Contacts and predicted affinity in a nanobody against a DUF1566 domain-containing protein from Trinickia soli

A histidine followed directly by a proline marks the centre of the site studied here, on a strand of a DUF1566 domain-containing protein from Trinickia soli; the sequence used may be a single domain of it. The binder is a nanobody of 124 residues. No measured affinities stand behind what follows: structures and binding outcomes alike are computed.

Target sequence: MKQIPPLAEGEIYLGGFVNANGDVSHTILLPGDNDAATWQEQVDWAKSIGGDLPTRAELVIAYEQHRDQFQQTAYWSNTPDTDSGYSGWAWYQDFYYGRQGSHPQGYRFRARAVRRLSI

Starting nanobody sequence: QVQLQESGGGLVQAGGSLRLSCATSTHVLSTYNMAWFRQAPGKEREFVAVLYSDTGGADYANSVKNRFTISRDNAKNTVYLQMNSLKPEDTAVYYCAAYKLDLRSNTGGPEFNWGQGTQVTVSS

Backbone model:
């Protein structure tokens, strides 16, 4: 029986995602909850601690199953808004009511970072 | 009730300046982020600038950065877009918009309140 990979100190297992090929990717929440900053600052911060910002899907799981690991405010996702006319916007996850939205990347939201393992 | 009325559009030569105004109903500026979007013929509406109600900070589309400035006059319930160094590609209908980022409401993203638009035409 497969087990969740060993976690480093302060890491939290968020969940698994299955891709179209049937591969499982495990998402692990890294320690740290960065103060509100611009989207690009949060992208750079997440990389600086060895991770990435979460995807929109990963943040939905975080809200539904792990919201006690977040403050009740908005957190940046790794996803720029690609809708026409919204260049310079990015998606965020609200941890108060759990909705997602898009906002200009120069606004300041919090972030947490993840790392991912494929099996 | 969010009411928005743009004014100040017109014809201007390239290199010129124009100031757009957006008159708002009361309490809009204290609660809502104010934005300008524009739509050129045959193109989709695109973001131009935003002024945040909570911080007073602003953001701009790259295409207008350092040429346009968004500002407000709370006493007059009015938002402005100062447009300098205008180019023919700035020709569009300019829309004032209001939205709020209220994480405690049941809205997950911006639901814009739109004005009717004002035409800006920049001649070469």
């Amino acid at each position: 029986m497969k087990q969740i990979p060993p976690l480093a100190e302060g890491e939290i297992y968020l969940g698994g995602f299955v891709n179209a090929n049937g591969d499982v990717s495990h998402t692990i929440l890294l320690p740290g909850d960065n103060d509100a900053a611009t989207w690009q600052e949060q992208v750079d911060w997440a990389k600086s601690i060895g991770g990435d910002l979460p995807t929109r899907a990963e943040l939905v799981i975080a809200y539904e199953q792990h919201r006690d690991q977040f403050q009740q405010t908005a957190y940046w996702s790794n996803t720029p808004d690609t809708d026409s006319g919204y260049s310079g916007w990015a998606w965020y996850q609200d941890f108060y009511y759990g909705r997602q939205g898009s906002h200009p990347q120069g606004y300041r939201f919090r972030a947490r970072a993840v790392r991912r393992l494929s099996i | 009730q969010v009411q928005l009325q743009e004014s100040g559009g017109g014809l201007v030569q390239a290199g010129g300046s124009l100031r757009l105004s957006c008159a708002t109903s009361t309490h809009v500026l204290s609660t809502y982020n104010m934005a300008w979007f524009r739509q050129a013929p045959g193109k989709e509406r695109e973001f131009v600038a935003v002024l945040y109600s909570d911080t007073g900070g602003a953001d701009y589309a790259n295409s207008v950065k350092n040429r346009f400035t968004i500002s407000r006059d709370n006493a007059k319930n009015t938002v402005y877009l100062q447009m300098n160094s205008l180019k023919p590609e700035d020709t569009a209908v300019y829309y004032c918009a209001a939205y709020k980022l209220d994480l405690r409401s049941n809205t997950g993203g911006p639901e814009f309140n739109w004005g009717q638009g004002t035409q800006v035409t920049v001649s070469s």

The histidine is His103 and the proline Pro104. Around them lie aromatic residues (Trp89, Trp91, Tyr92, Tyr107, Phe109), a glycine-containing loop from Asp81 to Gly88 that carries two acids, Asp81 and Asp83, and a basic residue, Arg99. In the starting model, nanobody CDR2 residues Val50, Tyr52, Asp54 and Asp59 cover Pro104 to Tyr107. CDR3 residues Tyr99, Leu101, Leu103 and Arg104 lie along the strands, and framework residues Phe37, Glu46 and Phe47 meet Gly85, Tyr86 and Trp89.

The first mutant carries three CDR3 substitutions, Leu101Asp + Gly108Asp + Phe112Met. In the parent, Leu101 packs against target Tyr92, His103, Tyr107 and Phe109, while Gly108 lies near Arg99 and Phe112 near Tyr86 and Trp89, both with only marginal contact. The predicted affinity of the triple mutant, set against the parent, comes out far behind. Asp101 now hydrogen-bonds to His103, and its backbone to Tyr92, but its packing is confined to His103. Asp108 makes no steady contact, and Met112 stays marginal. A small charged side chain probably replaces leucine poorly among aromatic rings, although the three effects cannot be separated. The parent is retained.

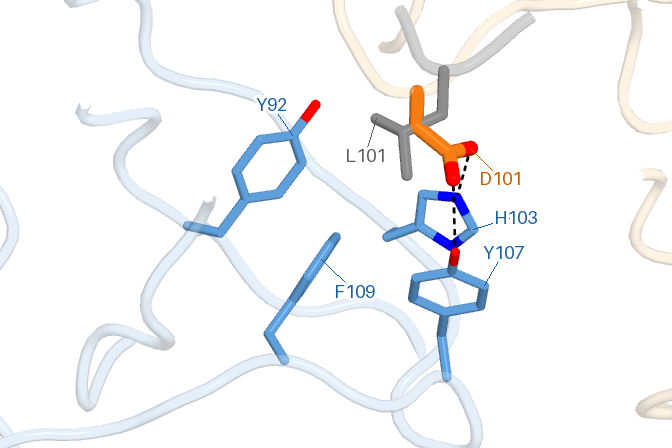
Close-up of Leu101Asp, with the old side chain in gray, the new one in orange and target residues Tyr92, His103, Tyr107 and Phe109 in blue. In every panel, a dashed line is a polar contact in that particular model; only those that persist from model to model count as bonds in the text.

The next mutant is Thr107Ile, in CDR3. Thr107 only grazes target Arg99. With Thr107Ile, the binder is predicted to bind the target about as tightly as the parent does. Ile107 grazes Arg99 in the same way, and nanobody Asp54 loses its packing on Tyr107. A residue with so little contact probably has little influence, whether polar or greasy. The parent is unchanged.

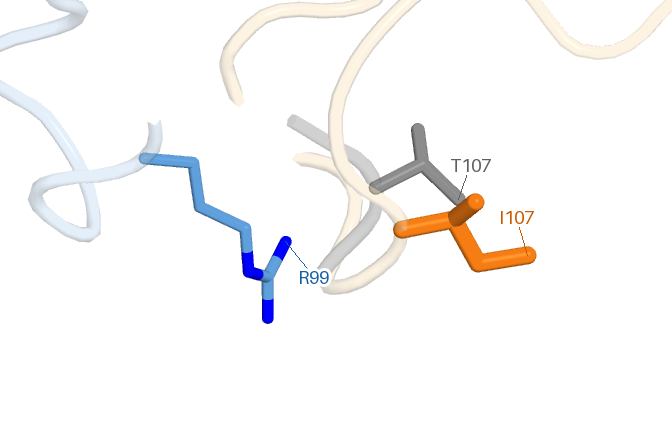
Close-up of Thr107Ile beside target residue Arg99.

Asp59Trp + Leu103Phe + Asn106Tyr combines one CDR2 substitution with two in CDR3. Asp59 packs on target Gly106; Leu103 packs on Thr73, Ala74 and Asp94; Asn106 lightly touches Tyr97 and Arg99. Against the target, the three substitutions together make for a better binder, by prediction. Trp59 reaches Pro104, Gln105 and Gly106, and Phe103 covers Ala74, Tyr92, Asp94 and Tyr97, while Tyr106 still only grazes Arg99. Elsewhere, the backbone of Gly108 pairs with that of Ser102. Larger aromatic surfaces at 59 and 103 may contribute, but the shares are not resolved. This mutant becomes the parent.

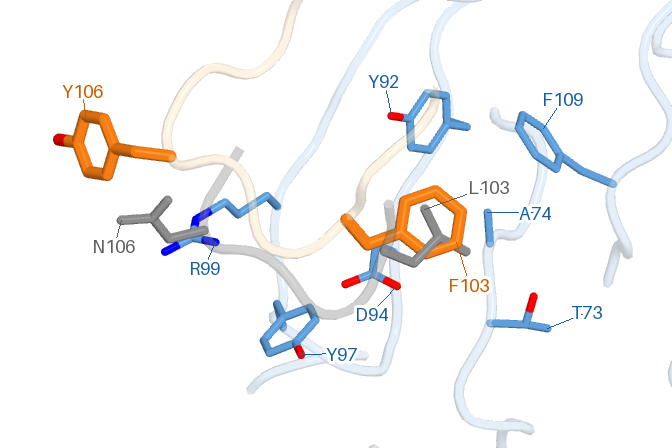
Close-up of Leu103Phe and Asn106Tyr with target residues Thr73, Ala74, Tyr92, Asp94, Tyr97, Arg99 and Phe109.

Phe103Asn alters the CDR3 residue that, in the new parent, packs on target Ala74, Tyr92, Asp94 and Tyr97. Once this substitution is adopted, the binder is predicted to bind the target more loosely. Asn103 has no steady contact with the target, and the backbone pairing of Gly108 with Ser102 disappears, while nanobody Arg104 gains packing on Arg99. The likely reason is that a short polar side chain cannot replace the hydrophobic packing of phenylalanine. The parent stands.

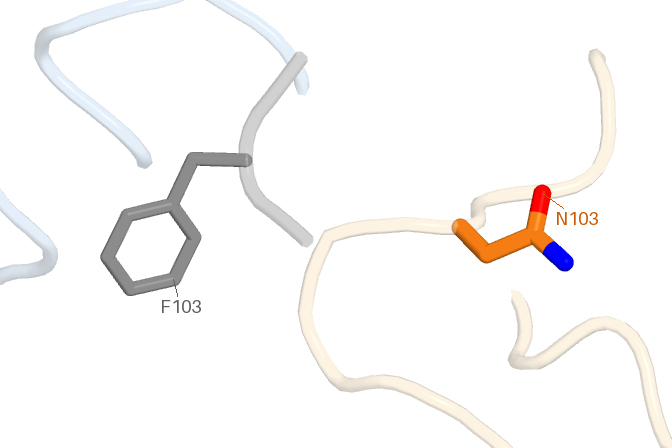
Close-up of Phe103Asn with the old binder laid onto the new pose, where no target residue is close enough to be drawn.

Gly108Gln places a side chain at a CDR3 position that meets the target through its backbone, by a hydrogen bond with the backbone of Ser102. With Gly108Gln, the predicted association of this binder with the target seems to hold, at about the parent's level. Gln108 packs on Trp91, and the backbone hydrogen bond is no longer seen. The new packing may offset the lost bond. The parent is kept.

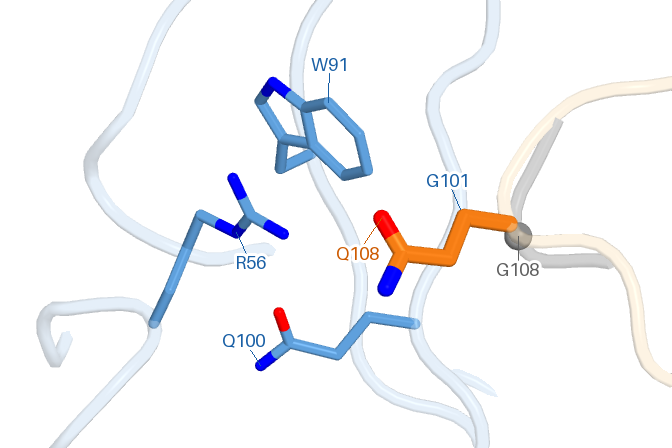
Close-up of Gly108Gln with target residues Arg56, Trp91, Gln100 and Gly101.

Trp59Gln changes the CDR2 residue that packs on target Pro104, Gln105 and Gly106. With Trp59Gln applied, binding to the target is presumably reduced. Gln59 hydrogen-bonds to the backbone of Gly88 and Gly106 but packs only on Pro104. Farther away, Leu101 loses Tyr92 and Phe112 loses Trp89, while Phe37 gains Trp89. With hydrogen bonds gained and packing lost, the contacts alone do not settle the cause. The parent remains in place.

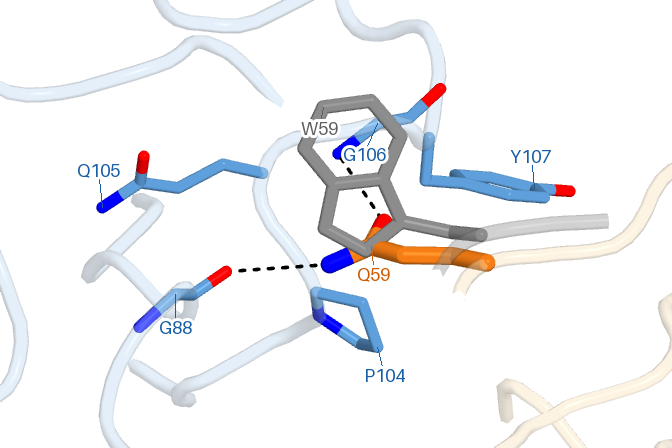
Close-up of Trp59Gln with target residues Gly88, Pro104, Gln105, Gly106 and Tyr107.

Tyr52Phe, also in CDR2, removes one hydroxyl group. Tyr52 packs on target Pro104, Gly106 and Tyr107 and hydrogen-bonds to the backbone of Tyr107. The predicted affinity of the Tyr52Phe mutant, set against the parent, comes out ahead. Phe52 gives up the hydrogen bond, keeps the packing and adds His103, and nanobody Phe103 now reaches Phe109. A wholly nonpolar ring may suit this patch of proline and aromatic residues better than one bearing a hydroxyl. The mutant becomes the parent.

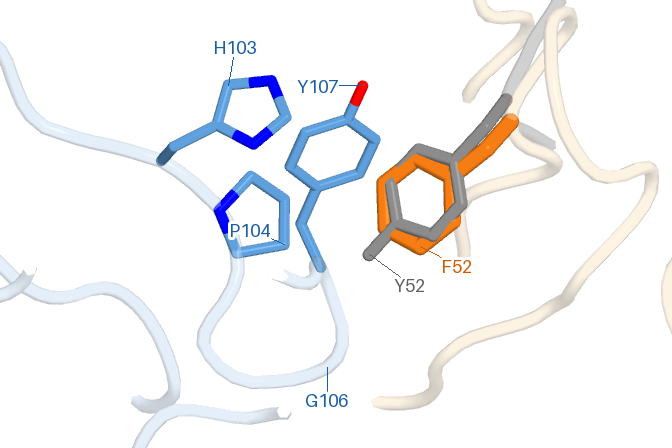
Close-up of Tyr52Phe with target residues His103, Pro104, Gly106 and Tyr107.

Gly109Arg lies in CDR3, at a position with no steady target contact in the parent. With Gly109Arg, the binder appears to bind the target more tightly, according to the prediction. Arg109 forms salt bridges with Asp81 and Asp83 and packs on Asp83 and Tyr86. Nanobody Glu44 now sits close to Asp83, a pairing of like charges that is unlikely to help. The attraction between a basic side chain and two acids is the probable source of the gain. This mutant is the new parent.

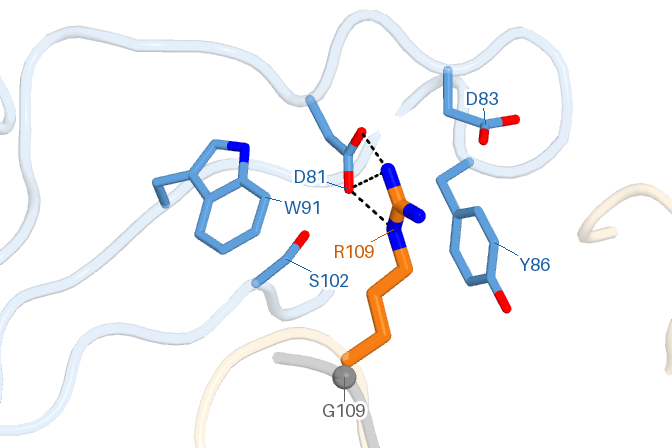
Close-up of Gly109Arg with target residues Asp81, Asp83, Tyr86, Trp91 and Ser102.

Leu101His returns to the CDR3 leucine that packs on target Tyr92, His103, Tyr107 and Phe109. Against the target, Leu101His makes for a binder of practically unchanged predicted strength. His101 packs only on Tyr107 but also hydrogen-bonds to it. Nearby, the backbone of Phe103 bonds to Tyr92, and Arg104 packs on Asp94 and Tyr96. These new contacts may make up for the lost hydrophobic packing. The parent is not replaced.

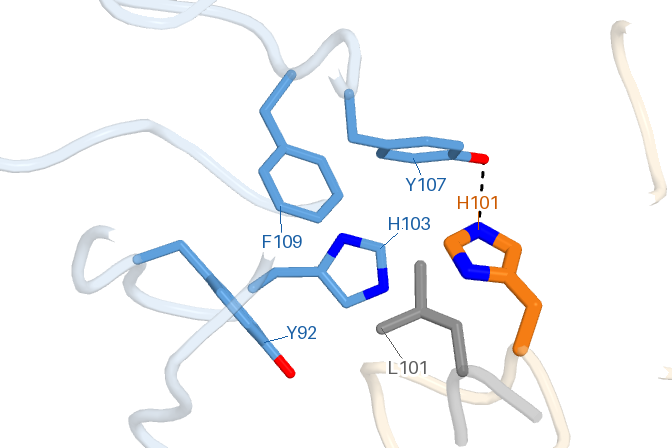
Close-up of Leu101His with target residues Tyr92, His103, Tyr107 and Phe109.

Trp59Asp restores the original residue at this CDR2 position. In the current parent, Trp59 packs on target Pro104, Gln105 and Gly106 and hydrogen-bonds to the backbone of Gly88. Once Trp59Asp is adopted, the binder is predicted to bind the target about as before. Asp59 still packs on Pro104 and Gly106 and hydrogen-bonds to the backbone of Gly106. The retained packing and the replacement hydrogen bond may explain the small effect. The parent carries on.

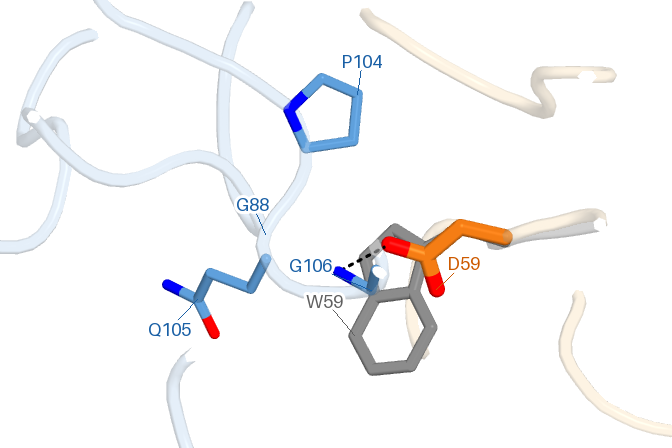
Close-up of Trp59Asp with target residues Gly88, Pro104, Gln105 and Gly106.

Arg104Tyr concerns a CDR3 residue whose side chain packs on and hydrogen-bonds to target Tyr97, and whose backbone hydrogen-bonds to Arg99. With Arg104Tyr, the predicted association seems to hold at roughly the same level. Tyr104 still packs on Tyr97, and the backbone bond to Arg99 persists; only the side-chain hydrogen bond is lost. Packing between the two aromatic rings may compensate for it. The parent is unchanged.

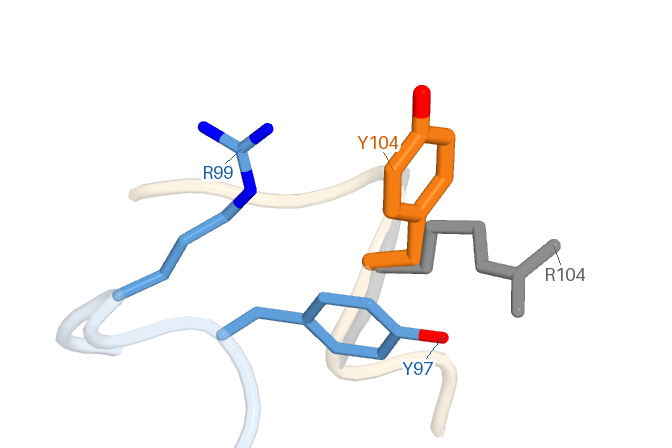
Close-up of Arg104Tyr with target residues Tyr97 and Arg99.

Phe103Tyr adds a hydroxyl to the CDR3 ring that packs on target Ala74, Tyr92, Asp94 and Phe109. With Phe103Tyr applied, binding to the target is presumably maintained, near enough. Tyr103 keeps Ala74, Tyr92 and Asp94 but no longer packs on Phe109. The aromatic ring, and most of its packing, survives, which probably accounts for the similarity. The parent is retained.

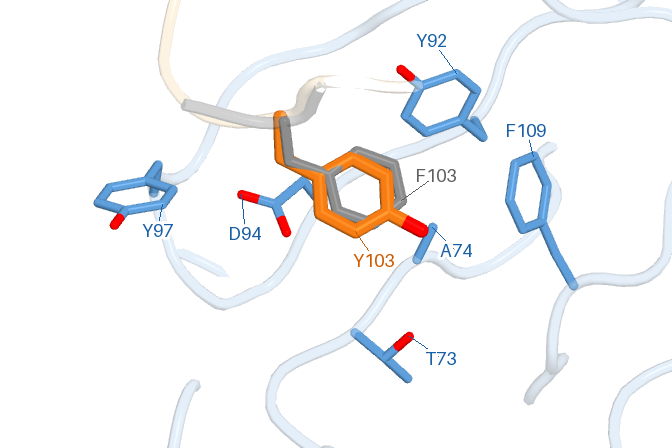
Close-up of Phe103Tyr with target residues Thr73, Ala74, Tyr92, Asp94, Tyr97 and Phe109.

Tyr106Arg changes a CDR3 residue that only grazes target Arg99. The predicted affinity of the Tyr106Arg mutant, set against the parent, comes out about even. Arg106 packs on Arg99 despite the like charges, and the backbone pairing of Gly108 with Gln100 is lost. Neither change would be expected to favor binding, except perhaps the packing, so the contacts do not fully explain the result. The parent stays.

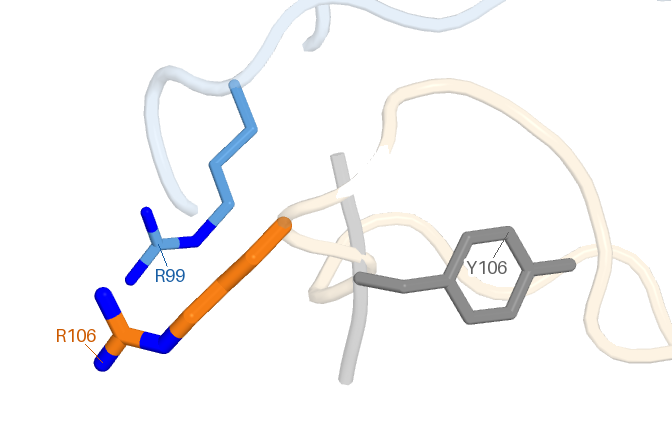
Close-up of Tyr106Arg beside target residue Arg99.

Trp59Asp + Phe103Leu + Thr107Ser restores the original residues at 59 and 103 and trims a methyl group at 107. Trp59 packs on target Pro104, Gln105 and Gly106 and bonds to the backbone of Gly88; Phe103 packs on Ala74, Tyr92, Asp94 and Phe109; Thr107 grazes Arg99 and Gln100. With the three substitutions, the binder appears to bind the target about as tightly, as far as the prediction can tell. Asp59 keeps Pro104 and Gly106 and bonds to the backbone of Gly106, Leu103 loses only Phe109, and Ser107 grazes the same residues. Most of the packing persists, which may be why little changes. The parent holds.

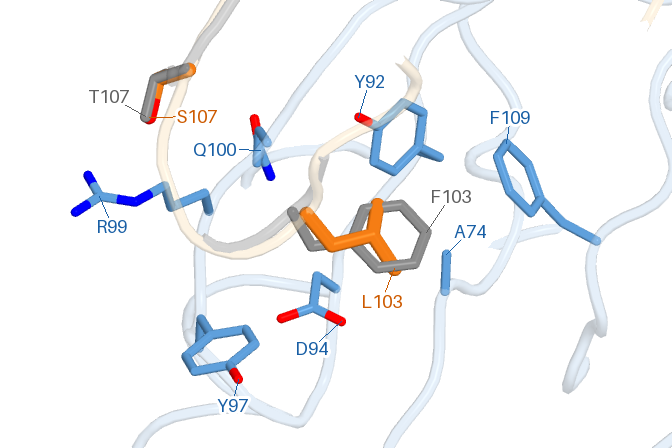
Close-up of Phe103Leu and Thr107Ser with target residues Ala74, Tyr92, Asp94, Tyr97, Arg99, Gln100 and Phe109.

Val50Tyr enlarges a CDR2 side chain that packs on target Pro104. Against the target, Val50Tyr makes for a worse binder, by prediction. Tyr50 packs on Trp89 and Pro104 and hydrogen-bonds to Trp89, and nanobody Tyr99 also gains packing on both. However, Phe37 loses Tyr86 and Glu46 loses Gly85. The bulkier side chain may disturb the neighbouring framework contacts, at a cost greater than its own gains. The parent is kept.

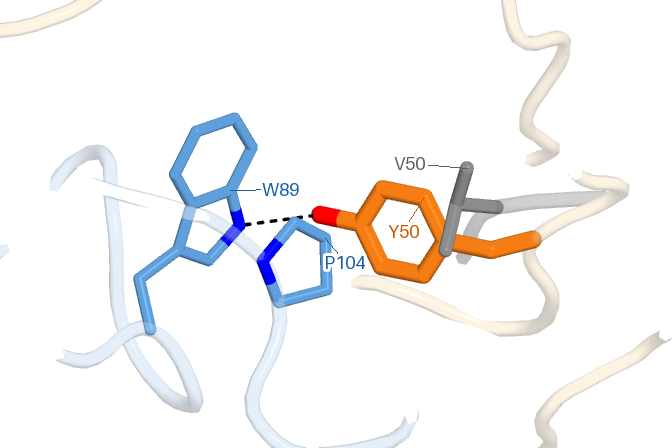
Close-up of Val50Tyr with target residues Trp89 and Pro104.

Arg109Tyr replaces the CDR3 arginine that forms salt bridges with target Asp81 and Asp83 and packs on Asp83 and Tyr86. Once Arg109Tyr is adopted, the binder is predicted to bind the target much as before. Tyr109 hydrogen-bonds to Asp81 and packs on Asp81, Tyr86, Trp89, Trp91 and Ser102, while Gly108 loses its backbone pairing with Gln100 and Phe112 its packing on Trp89. Broad aromatic packing may stand in for the lost charge attraction. The parent is not displaced.

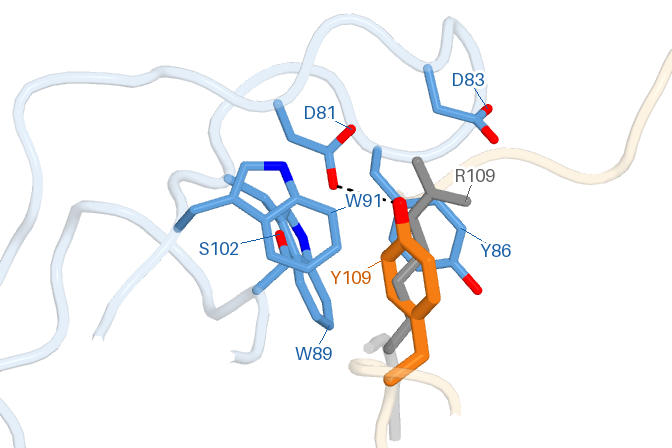
Close-up of Arg109Tyr with target residues Asp81, Asp83, Tyr86, Trp89, Trp91 and Ser102.

Tyr99Arg + Phe103Met + Thr107Trp changes three CDR3 residues. Tyr99 packs on and hydrogen-bonds to target His103; Phe103 packs on Ala74, Tyr92, Asp94 and Phe109; Thr107 grazes Arg99 and Gln100. With this triple mutant, the predicted association seems to deteriorate greatly. The model does not place the new side chains reliably, so their contacts cannot be read. Loss of the Tyr99 contacts with His103 may contribute, but no single substitution can be held responsible. The parent stands.

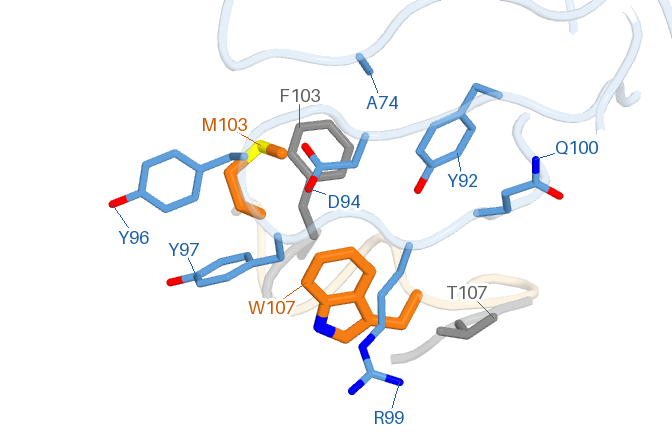
Close-up of Phe103Met and Thr107Trp with target residues Ala74, Tyr92, Asp94, Tyr96, Tyr97, Arg99 and Gln100.

Phe52Pro replaces the CDR2 ring that packs on target His103, Pro104, Gly106 and Tyr107. With Phe52Pro applied, binding to the target is presumably reduced. Pro52 makes no steady contact with the target; nanobody Asp54 loses its packing on Tyr107, and Phe103 loses Phe109. Loss of the aromatic packing surface is the likely reason. The parent remains the best design.

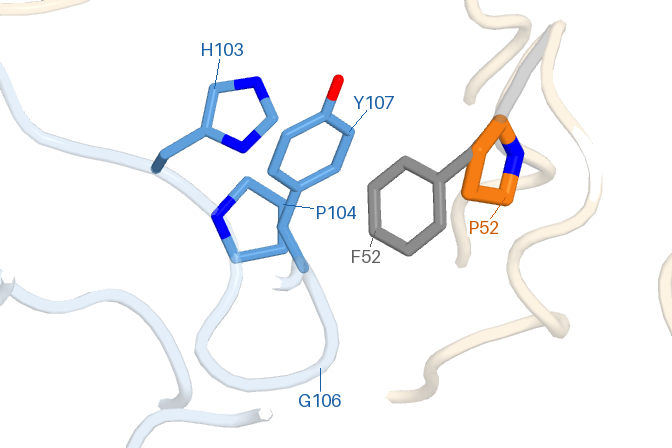
Close-up of Phe52Pro with target residues His103, Pro104, Gly106 and Tyr107.

The overall best is therefore the Gly109Arg mutant, which differs from the starting nanobody by Tyr52Phe, Asp59Trp, Leu103Phe, Asn106Tyr and Gly109Arg. It is predicted to bind far better than the start, and its interface is modelled with confidence.

Final nanobody sequence: QVQLQESGGGLVQAGGSLRLSCATSTHVLSTYNMAWFRQAPGKEREFVAVLFSDTGGAWYANSVKNRFTISRDNAKNTVYLQMNSLKPEDTAVYYCAAYKLDFRSYTGRPEFNWGQGTQVTVSS

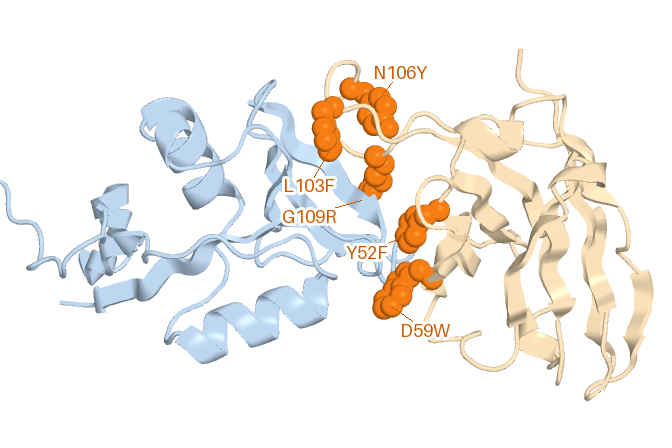
The whole final complex, with the target in pale blue, the binder in pale orange and the side chains that differ from the start as orange spheres.

Taken together, the predictions favor a binder that sets a nonpolar aromatic ring at position 52 against His103, Pro104, Gly106 and Tyr107: phenylalanine is preferred to tyrosine, and proline is to be avoided. Position 103 needs a side chain that packs on Ala74, Tyr92 and Asp94. Phenylalanine and tyrosine serve about equally, leucine appears acceptable in combination, and asparagine is unfavorable. Position 109 should engage the acidic loop, through an arginine facing Asp81 and Asp83 or a tyrosine that bonds and packs there. Position 50 favors a compact valine over tyrosine.

Other positions give less certain guidance. At 59, tryptophan and aspartate come out alike in the later parent, whereas glutamine is worse in an earlier one, so the benefit of tryptophan remains unproven. Position 101 accepts leucine or histidine, while aspartate is suspect only as part of a triple mutant. Tyr99 is best kept for its contacts with His103, although its replacement was tested only in combination. Positions 104, 106 and 108 tolerate the single substitutions tried, as does 107 with isoleucine, which makes them weaker levers for improvement than the packing at 52 and 103 or the contacts with the acids at 109.